The target was a bacterial transcriptional regulator of the TetR family. Its site was a mostly helical surface, with small and hydrophobic side chains bordered by charged ones.

Target sequence: MARRRFATEGFTETTIRSIATDAAVDPSQVMQFFGSKEALFAAVMSIPPTVIALFDTAFEGPDEHLGERVVRAYLQAWEGSPEESEPLMAMLRGAIVNNNASTQLADFIQSRLVGGSKDRIGDDSESALRAGLASAMLVGLVTSRRIIGVPLLAEADSETLIRLVGPAIQKVLVPGTANRAS

Starting nanobody sequence: QVQLVESGGGLVQAGGSLRLSCAASGNINSIKAAGWYRQTPGSQRELVATIKLKRKDAAGNTNYVDSVKGRFTISGDNAKNTVYLQMSSLKPEDTAVYYCNLLIRLGSTDDVRLYWGQGTQVTVSS

In silico complex, binder last:
Amino acid sequence: MARRRFATEGFTETTIRSIATDAAVDPSQVMQFFGSKEALFAAVMSIPPTVIALFDTAFEGPDEHLGERVVRAYLQAWEGSPEESEPLMAMLRGAIVNNNASTQLADFIQSRLVGGSKDRIGDDSESALRAGLASAMLVGLVTSRRIIGVPLLAEADSETLIRLVGPAIQKVLVPGTANRAS
Amino acid sequence: QVQLVESGGGLVQAGGSLRLSCAASGNINSIKAAGWYRQTPGSQRELVATIKLKRKDAAGNTNYVDSVKGRFTISGDNAKNTVYLQMSSLKPEDTAVYYCNLLIRLGSTDDVRLYWGQGTQVTVSS
């Protein structure tokens, strides 16, 4: 319940009592385990190791389809089941007003995208930048769909998005790919 | 279609042991990672243990929540498409519905997907 409230309402609007009420437990039990609203937020923002493995595994395989695999992994992680998506959404919504959330999200993006590109093409300063740009584009997509809620974007099915956005991400991630594939 | 079947739950006395299994069936190439979660009524699912399966049959990296370290062991067997949670020295606080979460590479594609089991009840009486 806490993770869902942070993911949908943000840090400022969520109280320990509202979390405890949603979870049908005493507020004292929530405080006993976590100590503060900030500690509770940090604990629920832990990215599941299986989600981390999803990104790592998306970078396996040939470069020819890397863009589509990365878009698919992003959509599943950010928009999938609550256990997958709520920590990420809470960090995204919280990053504006909470330094812990901003730092966690920045560290997640940095380590996944840099680590992934390193495995494919070695340690190259531009490859890290390419990964960062791809991440920025995909965070923008998720923000428009799930936070702002632009109806056309929010209602588009994931396979359509992968088909349309995948080639753009591919071009950013893999230098020298000629690219007016249509 | 991929299906997950959890088994091995039930009622056990404090101090006892149970072994949970999560078997995947369908068009599966391999299990890449797995987690066990638990949930009591009114709470969110809590991570208990995770494993990464970097190679078929290889012991992967494991992680445990502090409350179960030394008592629970997660393992996997890609030959059987199954992940296990061995639970020992069980306490009443371990009472929950336990769920497996598997990252599976599908058999005929490069796709990888996360799947959840339907849950199995573990009850530890004092």
């Amino acid at each position: 319940m806490a993770r869902r409230r942070f993911a949908t309402e943000g840090f400022t609007e969520t109280t320990i009592r509202s979390i405890a009420t949603d979870a049908a437990v005493d507020p004292s039990q929530v405080m006993q385990f976590f100590g503060s609203k900030e500690a509770l937020f940090a604990a629920v923002m832990s990215i599941p190791p299986t989600v981390i493995a999803l990104f790592d595994t998306a970078f396996e395989g040939p470069d020819e389809h890397l863009g589509e695999r990365v878009v698919r992994a992003y959509l599943q992680a950010w928009e999938g089941s609550p256990e997958e998506s709520e920590p990420l959404m809470a960090m995204l919504r919280g990053a504006i007003v909470n330094n812990n959330a901003s730092t966690q999200l920045a560290d997640f993006i940095q380590s996944r995208l840099v680590g992934g590109s390193k495995d494919r093409i070695g340690d190259d300063s531009e490859s890290a930048l390419r990964a960062g740009l791809a991440s920025a584009m995909l965070v923008g997509l998720v923000t428009s769909r799930r936070i702002i809620g632009v109806p056309l974007l929010a209602e588009a099915d994931s396979e359509t998005l992968i088909r349309l956005v995948g080639p753009a991400i591919q071009k950013v991630l893999v230098p020298g790919t000629a690219n007016r594939a249509s | 279609q991929v299906q997950l079947v959890e088994s091995g739950g039930g009622l056990v006395q404090a101090g006892g042991s149970l072994r949970l299994s999560c078997a995947a069936s369908g068009n599966i190439n391999s299990i890449k990672a797995a987690g066990w979660y638990r949930q009591t009524p009114g709470s969110q699912r809590e991570l208990v243990a995770t494993i990464k399966l970097k190679r078929k049959d290889a012991a992967g990296n494991t992680n445990y929540v502090d409350s179960v370290k030394g008592r629970f062991t997660i393992s996997g067997d890609n030959a059987k498409n199954t992940v296990y949670l061995q639970m020992s020295s069980l306490k009443p606080e371990d009472t929950a519905v336990y769920y497996c979460n598997l990252l599976i590479r599908l058999g005929s594609t490069d796709d990888v997907r996360l799947y959840w089991g339907q849950g199995t009840q573990v009850t530890v009486s004092s």

All structures and binding outcomes were computed, not measured. Numbering runs sequentially along each chain rather than by an antibody scheme. Mutated residues belong to the binder, and their contact partners to the target.

Step 1 changed D to S at position 111 and V to L at position 112, both in CDR3. D111 had formed a salt bridge with target R72, and V112 had rested on T57. Predicted affinity fell far below that of the starting design, the first incumbent. L112 reached L54, T57 and A58, but S111 only grazed R72, so losing the charge pair probably outweighed the added packing.

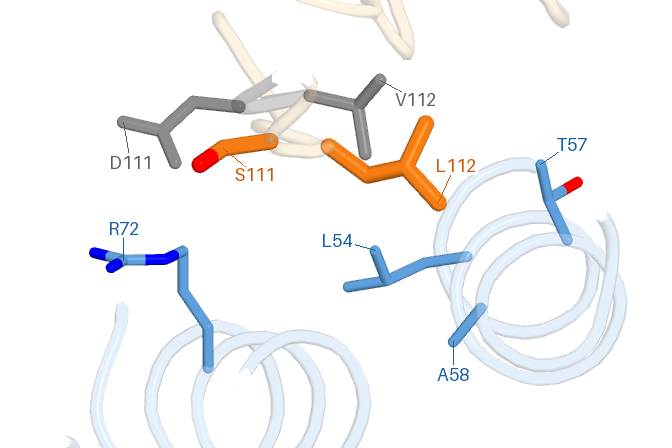
V to L at position 112 and D to S at position 111 (old gray, new orange), with target L54, T57, A58 and R72 (blue). In every panel, a dashed line is a polar contact in that particular model; some don't hold up in repeat predictions, and the text doesn't count them.

Step 2 changed G to L at position 35 (CDR1) and L to D at position 103 (CDR3). G35 had brushed target T50, and L103 had lain against A53 and L54. Together, the mutations severely impaired predicted binding. No reliable pose emerged, plausibly because burying a carboxylate against nonpolar residues is costly.

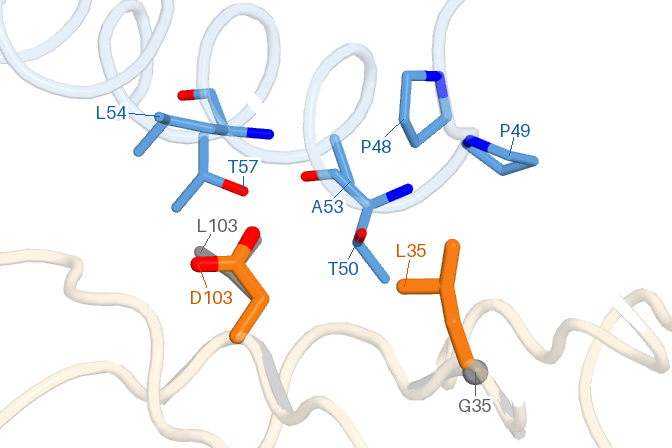
L to D at position 103 and G to L at position 35, overlaid on the incumbent's pose near target T50, A53 and L54.

Step 3 changed R to H at position 105 and R to Y at position 113, in CDR3. R105 had skimmed target T57 and E60, while R113 had sat near the similarly charged R72. The result was much poorer predicted binding. The variant could not be placed confidently, and the earlier contacts did not explain why.

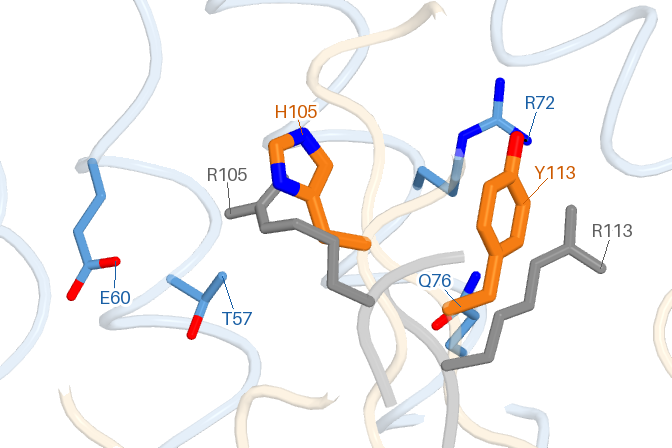
R to Y at position 113 and R to H at position 105, with target T57, E60 and R72.

Step 4 changed A to G at position 33 and G to S at position 35. Both CDR1 residues had lightly touched target T50, and A33 also A53. Modelled affinity dropped sharply against the incumbent. G33 made no stable contact, S35 still grazed T50, and binder N101 lost its hydrogen bond to T50, suggesting a disturbance of neighboring CDR3.

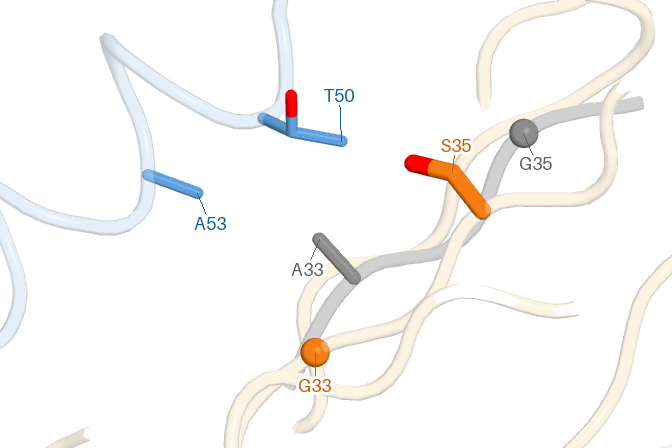
G to S at position 35 and A to G at position 33, with target T50 and A53.

Step 5 changed N to T at position 101 and V to N at position 112. N101 had hydrogen-bonded to target T50, and V112 had contacted T57. Introducing the pair greatly weakened predicted binding. The pose was uncertain; shorter reach at 101 or added polarity at 112 may have been responsible.

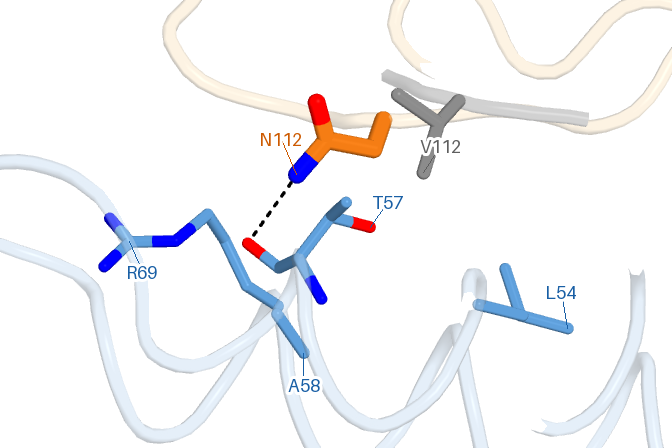
V to N at position 112, with target L54, T57, A58 and R69.

Step 6 changed L to E at position 103 and V to M at position 112. The leucine had covered target A53 and L54, and the valine T57. Overall, computed binding was far poorer. No dependable pose was found, and as in step 2, an acid facing a nonpolar patch was a likely cause.

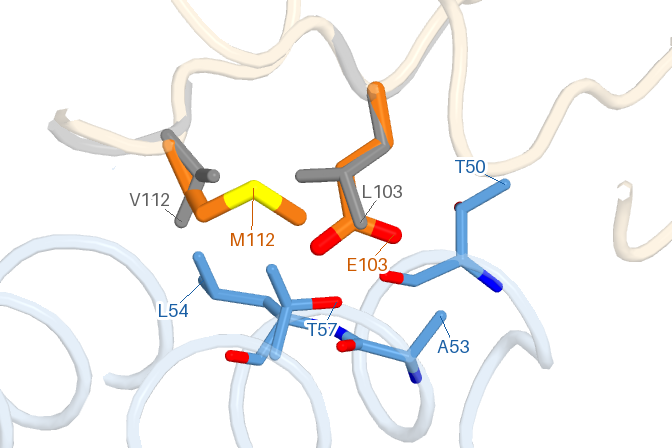
L to E at position 103 and V to M at position 112, overlaid on the incumbent's pose near target A53, L54 and T57.

Step 7 changed L to I at position 103 and V to P at position 112, the same residues that lay on target A53, L54 and T57. Predicted affinity improved, and this variant became the incumbent. I103 touched all three, while P112 met L54, T57, A58 and R69 and made a backbone hydrogen bond to Q76. Binder Y37, N101 and W116 gained packing against target T50, although N101 and W116 lost hydrogen bonds. Branched isoleucine and rigid proline may have steadied the loop, but their effects were not separated.

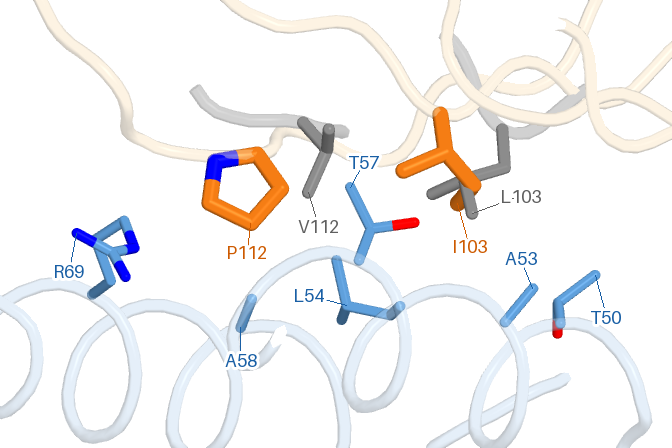
V to P at position 112 and L to I at position 103, with target A53, L54, T57, A58 and R69.

Step 8 changed R to K at position 105 and L to Q at position 114. R105 had hydrogen-bonded to the backbone of target T57. L114, in CDR3, had contacted T50, L54 and E84, its backbone bonding to Q76. The mutations strongly impaired modelled binding. The pose was unresolved, perhaps because polar glutamine replaced leucine's hydrophobic packing poorly.

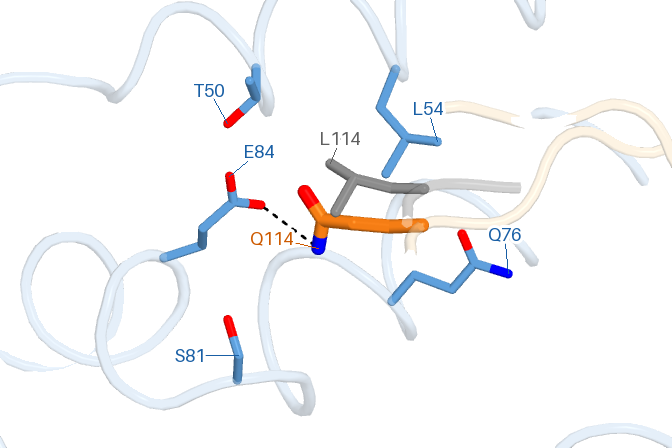
L to Q at position 114, with target T50, L54, Q76 and E84.

Step 9 changed K to S at position 32 (CDR1) and K to L at position 52 (CDR2). K32 had leaned on target T57, whereas K52 had no consistent partner. The outcome was much weaker predicted binding. S32 hydrogen-bonded to T57 and L52 brushed A53, but binder Y37 and N101 lost their packing against target T50, and D110 against P62. These indirect losses may have outweighed the gains.

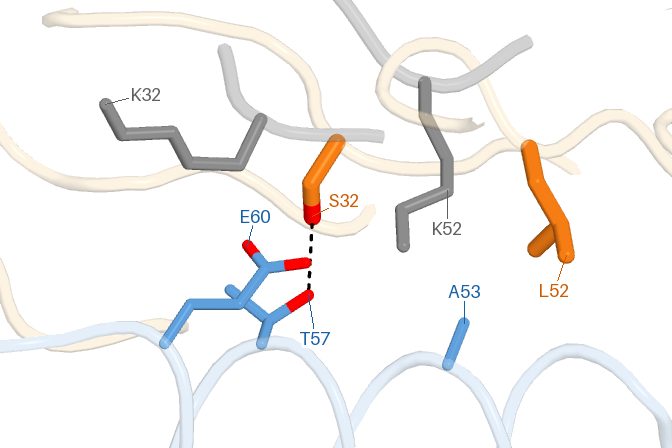
K to S at position 32 and K to L at position 52, with target A53, T57 and E60.

Step 10 changed R to Q at position 105 and R to H at position 113. R105 had bonded to target T57 near R69, and R113 had pressed against R72. Computed affinity declined steeply. No reliable pose remained, so removing like charges was apparently insufficient in itself.

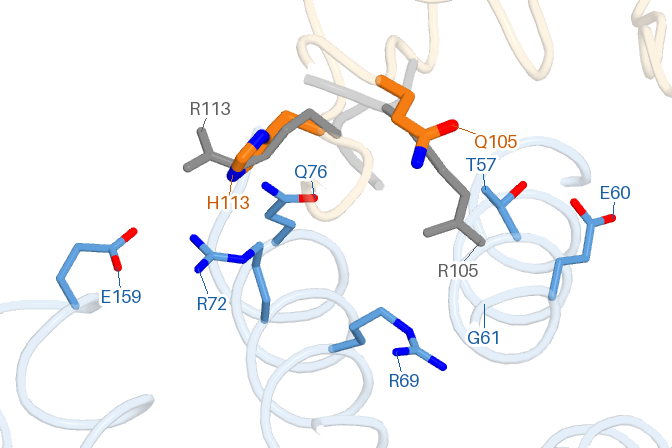
R to H at position 113 and R to Q at position 105, with target T57, R69 and R72.

Step 11 changed D to S at position 110 and D to Q at position 111. D110 had touched target P62, and D111 had paired with R72. These mutations were predicted to impair binding severely. Placement was uncertain, plausibly because CDR3 had lost two acids beside the target's arginines.

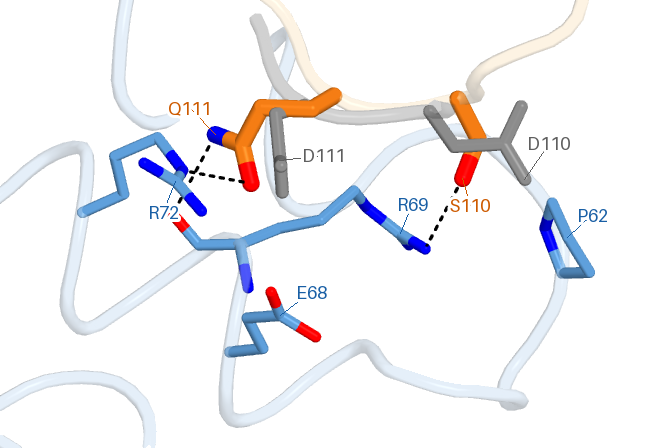
D to Q at position 111 and D to S at position 110, with target P62, R69 and R72.

Step 12 changed D to M at position 111 and L to N at position 114. D111 had bridged to target R72, and L114 had covered T50, L54 and E84. The net effect was far poorer predicted binding. No convincing pose formed; losing either the charge or the hydrophobic contact could account for this.

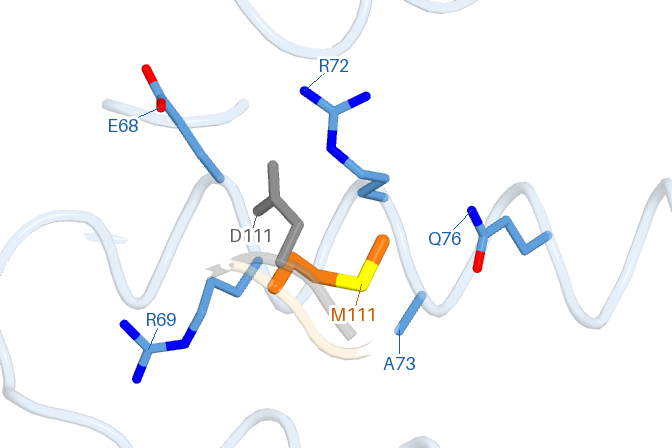
D to M at position 111, with target R69, R72 and Q76.

Step 13 changed N to R at position 29 (CDR1) and L to I at position 114. N29 had lacked a stable contact, while L114 had rested on target T50, L54 and E84. Modelled affinity rose, and both mutations were carried forward. I114 kept leucine's contacts and added packing against Q76, and binder D111 reached R69. R29 had no steady partner, making isoleucine the likelier, though unproven, contributor.

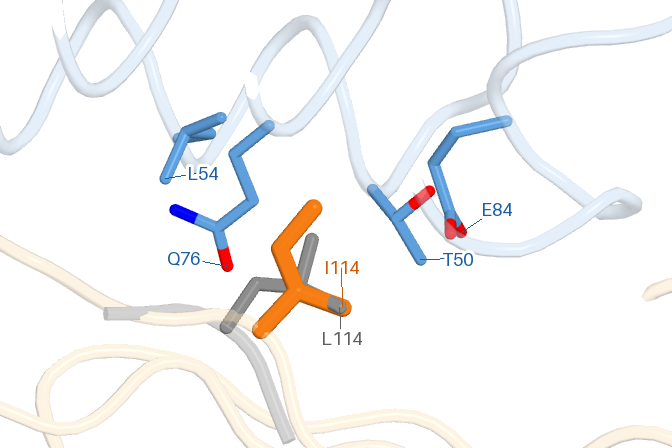
L to I at position 114, with target T50, L54, Q76 and E84.

Step 14 changed R to Y at position 105 and D to E at position 110. R105 had bonded to the backbone of target T57, and D110 had contacted P62 and R69. In this binder, the pair impaired predicted binding. Y105 kept the bond and lay against T57, but E110 scarcely met P62 and R69, suggesting that the longer acid fitted less well.

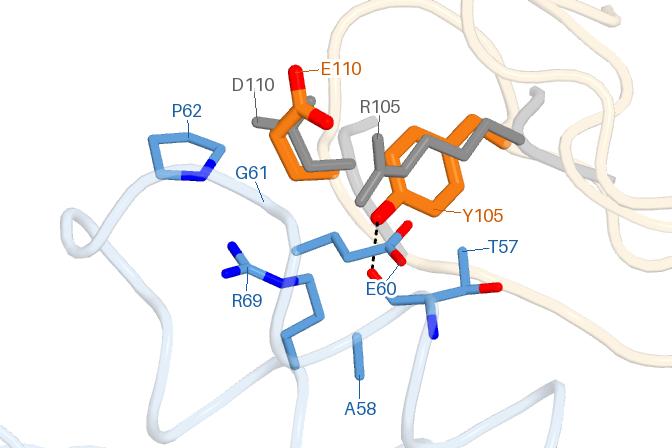
R to Y at position 105 and D to E at position 110, with target T57, P62 and R69.

Step 15 changed K to I at position 32 and I to A at position 114. K32 had touched target T57, and I114 had spanned T50, L54, Q76 and E84. Expected binding was much poorer. The pose was undetermined, possibly because alanine was too small to fill that space.

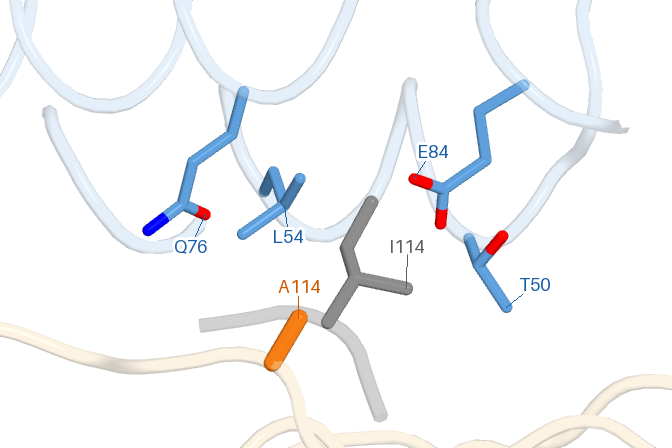
I to A at position 114, with target T50, L54, Q76 and E84.

Step 16 changed R to L at position 105 and R to F at position 113. R105 had bonded to target T57 near R69, and R113 had sat beside R72. Predicted affinity improved, giving a new incumbent. F113 lay against R72 and Q76, L105 only grazed T57, and binder I103 regained a contact with L54 lost in step 13. Reduced repulsion combined with nonpolar packing probably helped, although the contacts did not explain the contrast with histidine and tyrosine in step 3.

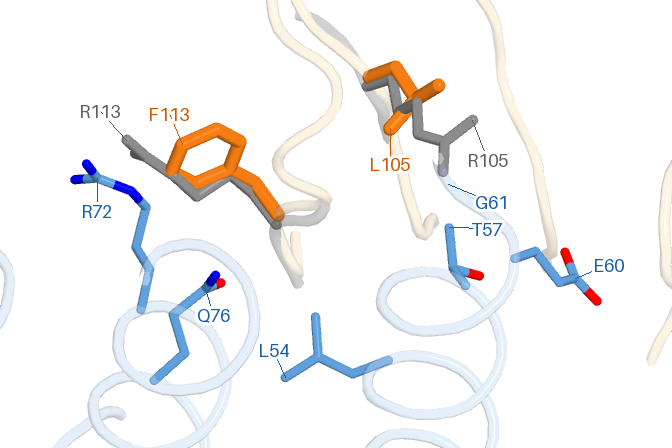
R to F at position 113 and R to L at position 105, with target T57, R72 and Q76.

Step 17 changed D to S at position 110 and F to D at position 113. D110 had contacted target P62 and R69, and F113 had contacted R72 and Q76. The mutations greatly weakened computed binding. No trustworthy pose emerged, suggesting that an acid near R72 could not make up for losing the ring and D110.

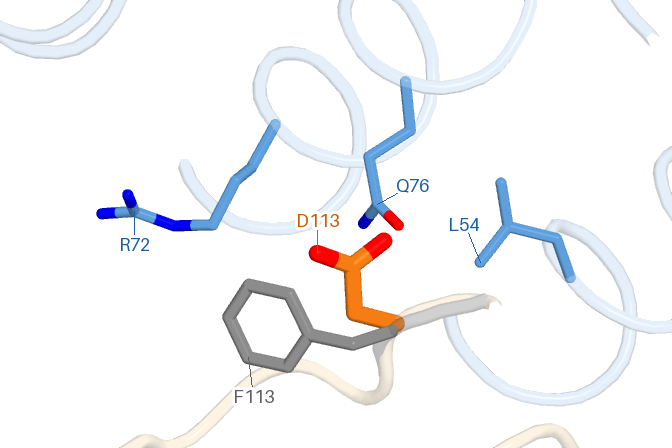
F to D at position 113, overlaid on the incumbent's pose near target L54, R72 and Q76.

The best design came from step 16 and was predicted to bind far better than the start. It carried the new residues R29, I103, L105, P112, F113 and I114.

Final sequence: QVQLVESGGGLVQAGGSLRLSCAASGNIRSIKAAGWYRQTPGSQRELVATIKLKRKDAAGNTNYVDSVKGRFTISGDNAKNTVYLQMSSLKPEDTAVYYCNLIILLGSTDDPFIYWGQGTQVTVSS

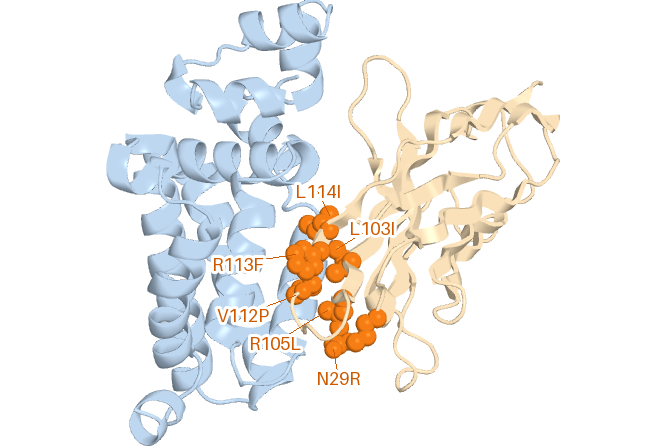
The final complex, with the target pale blue, the binder pale orange and mutated side chains as orange spheres.

For this target, the predictions favored a CDR3 with hydrophobic I103, P112 and I114 covering the helix from target T50 to A58, and backbone hydrogen bonds from 112 and 114 to Q76. Beside target R69 and R72, they favored short acids at 110 and 111 and phenylalanine at 113, accompanied by leucine at 105. Framework Y37 and W116 on target T50, binder K32 on T57, and salt bridges from binder R45 to E83 and K52 to E60 supported this core. Because mutations came in pairs, individual effects remained inferences, but the predictions argued against acids at 103, small or polar residues at 114, and replacing either aspartate at 110 or 111.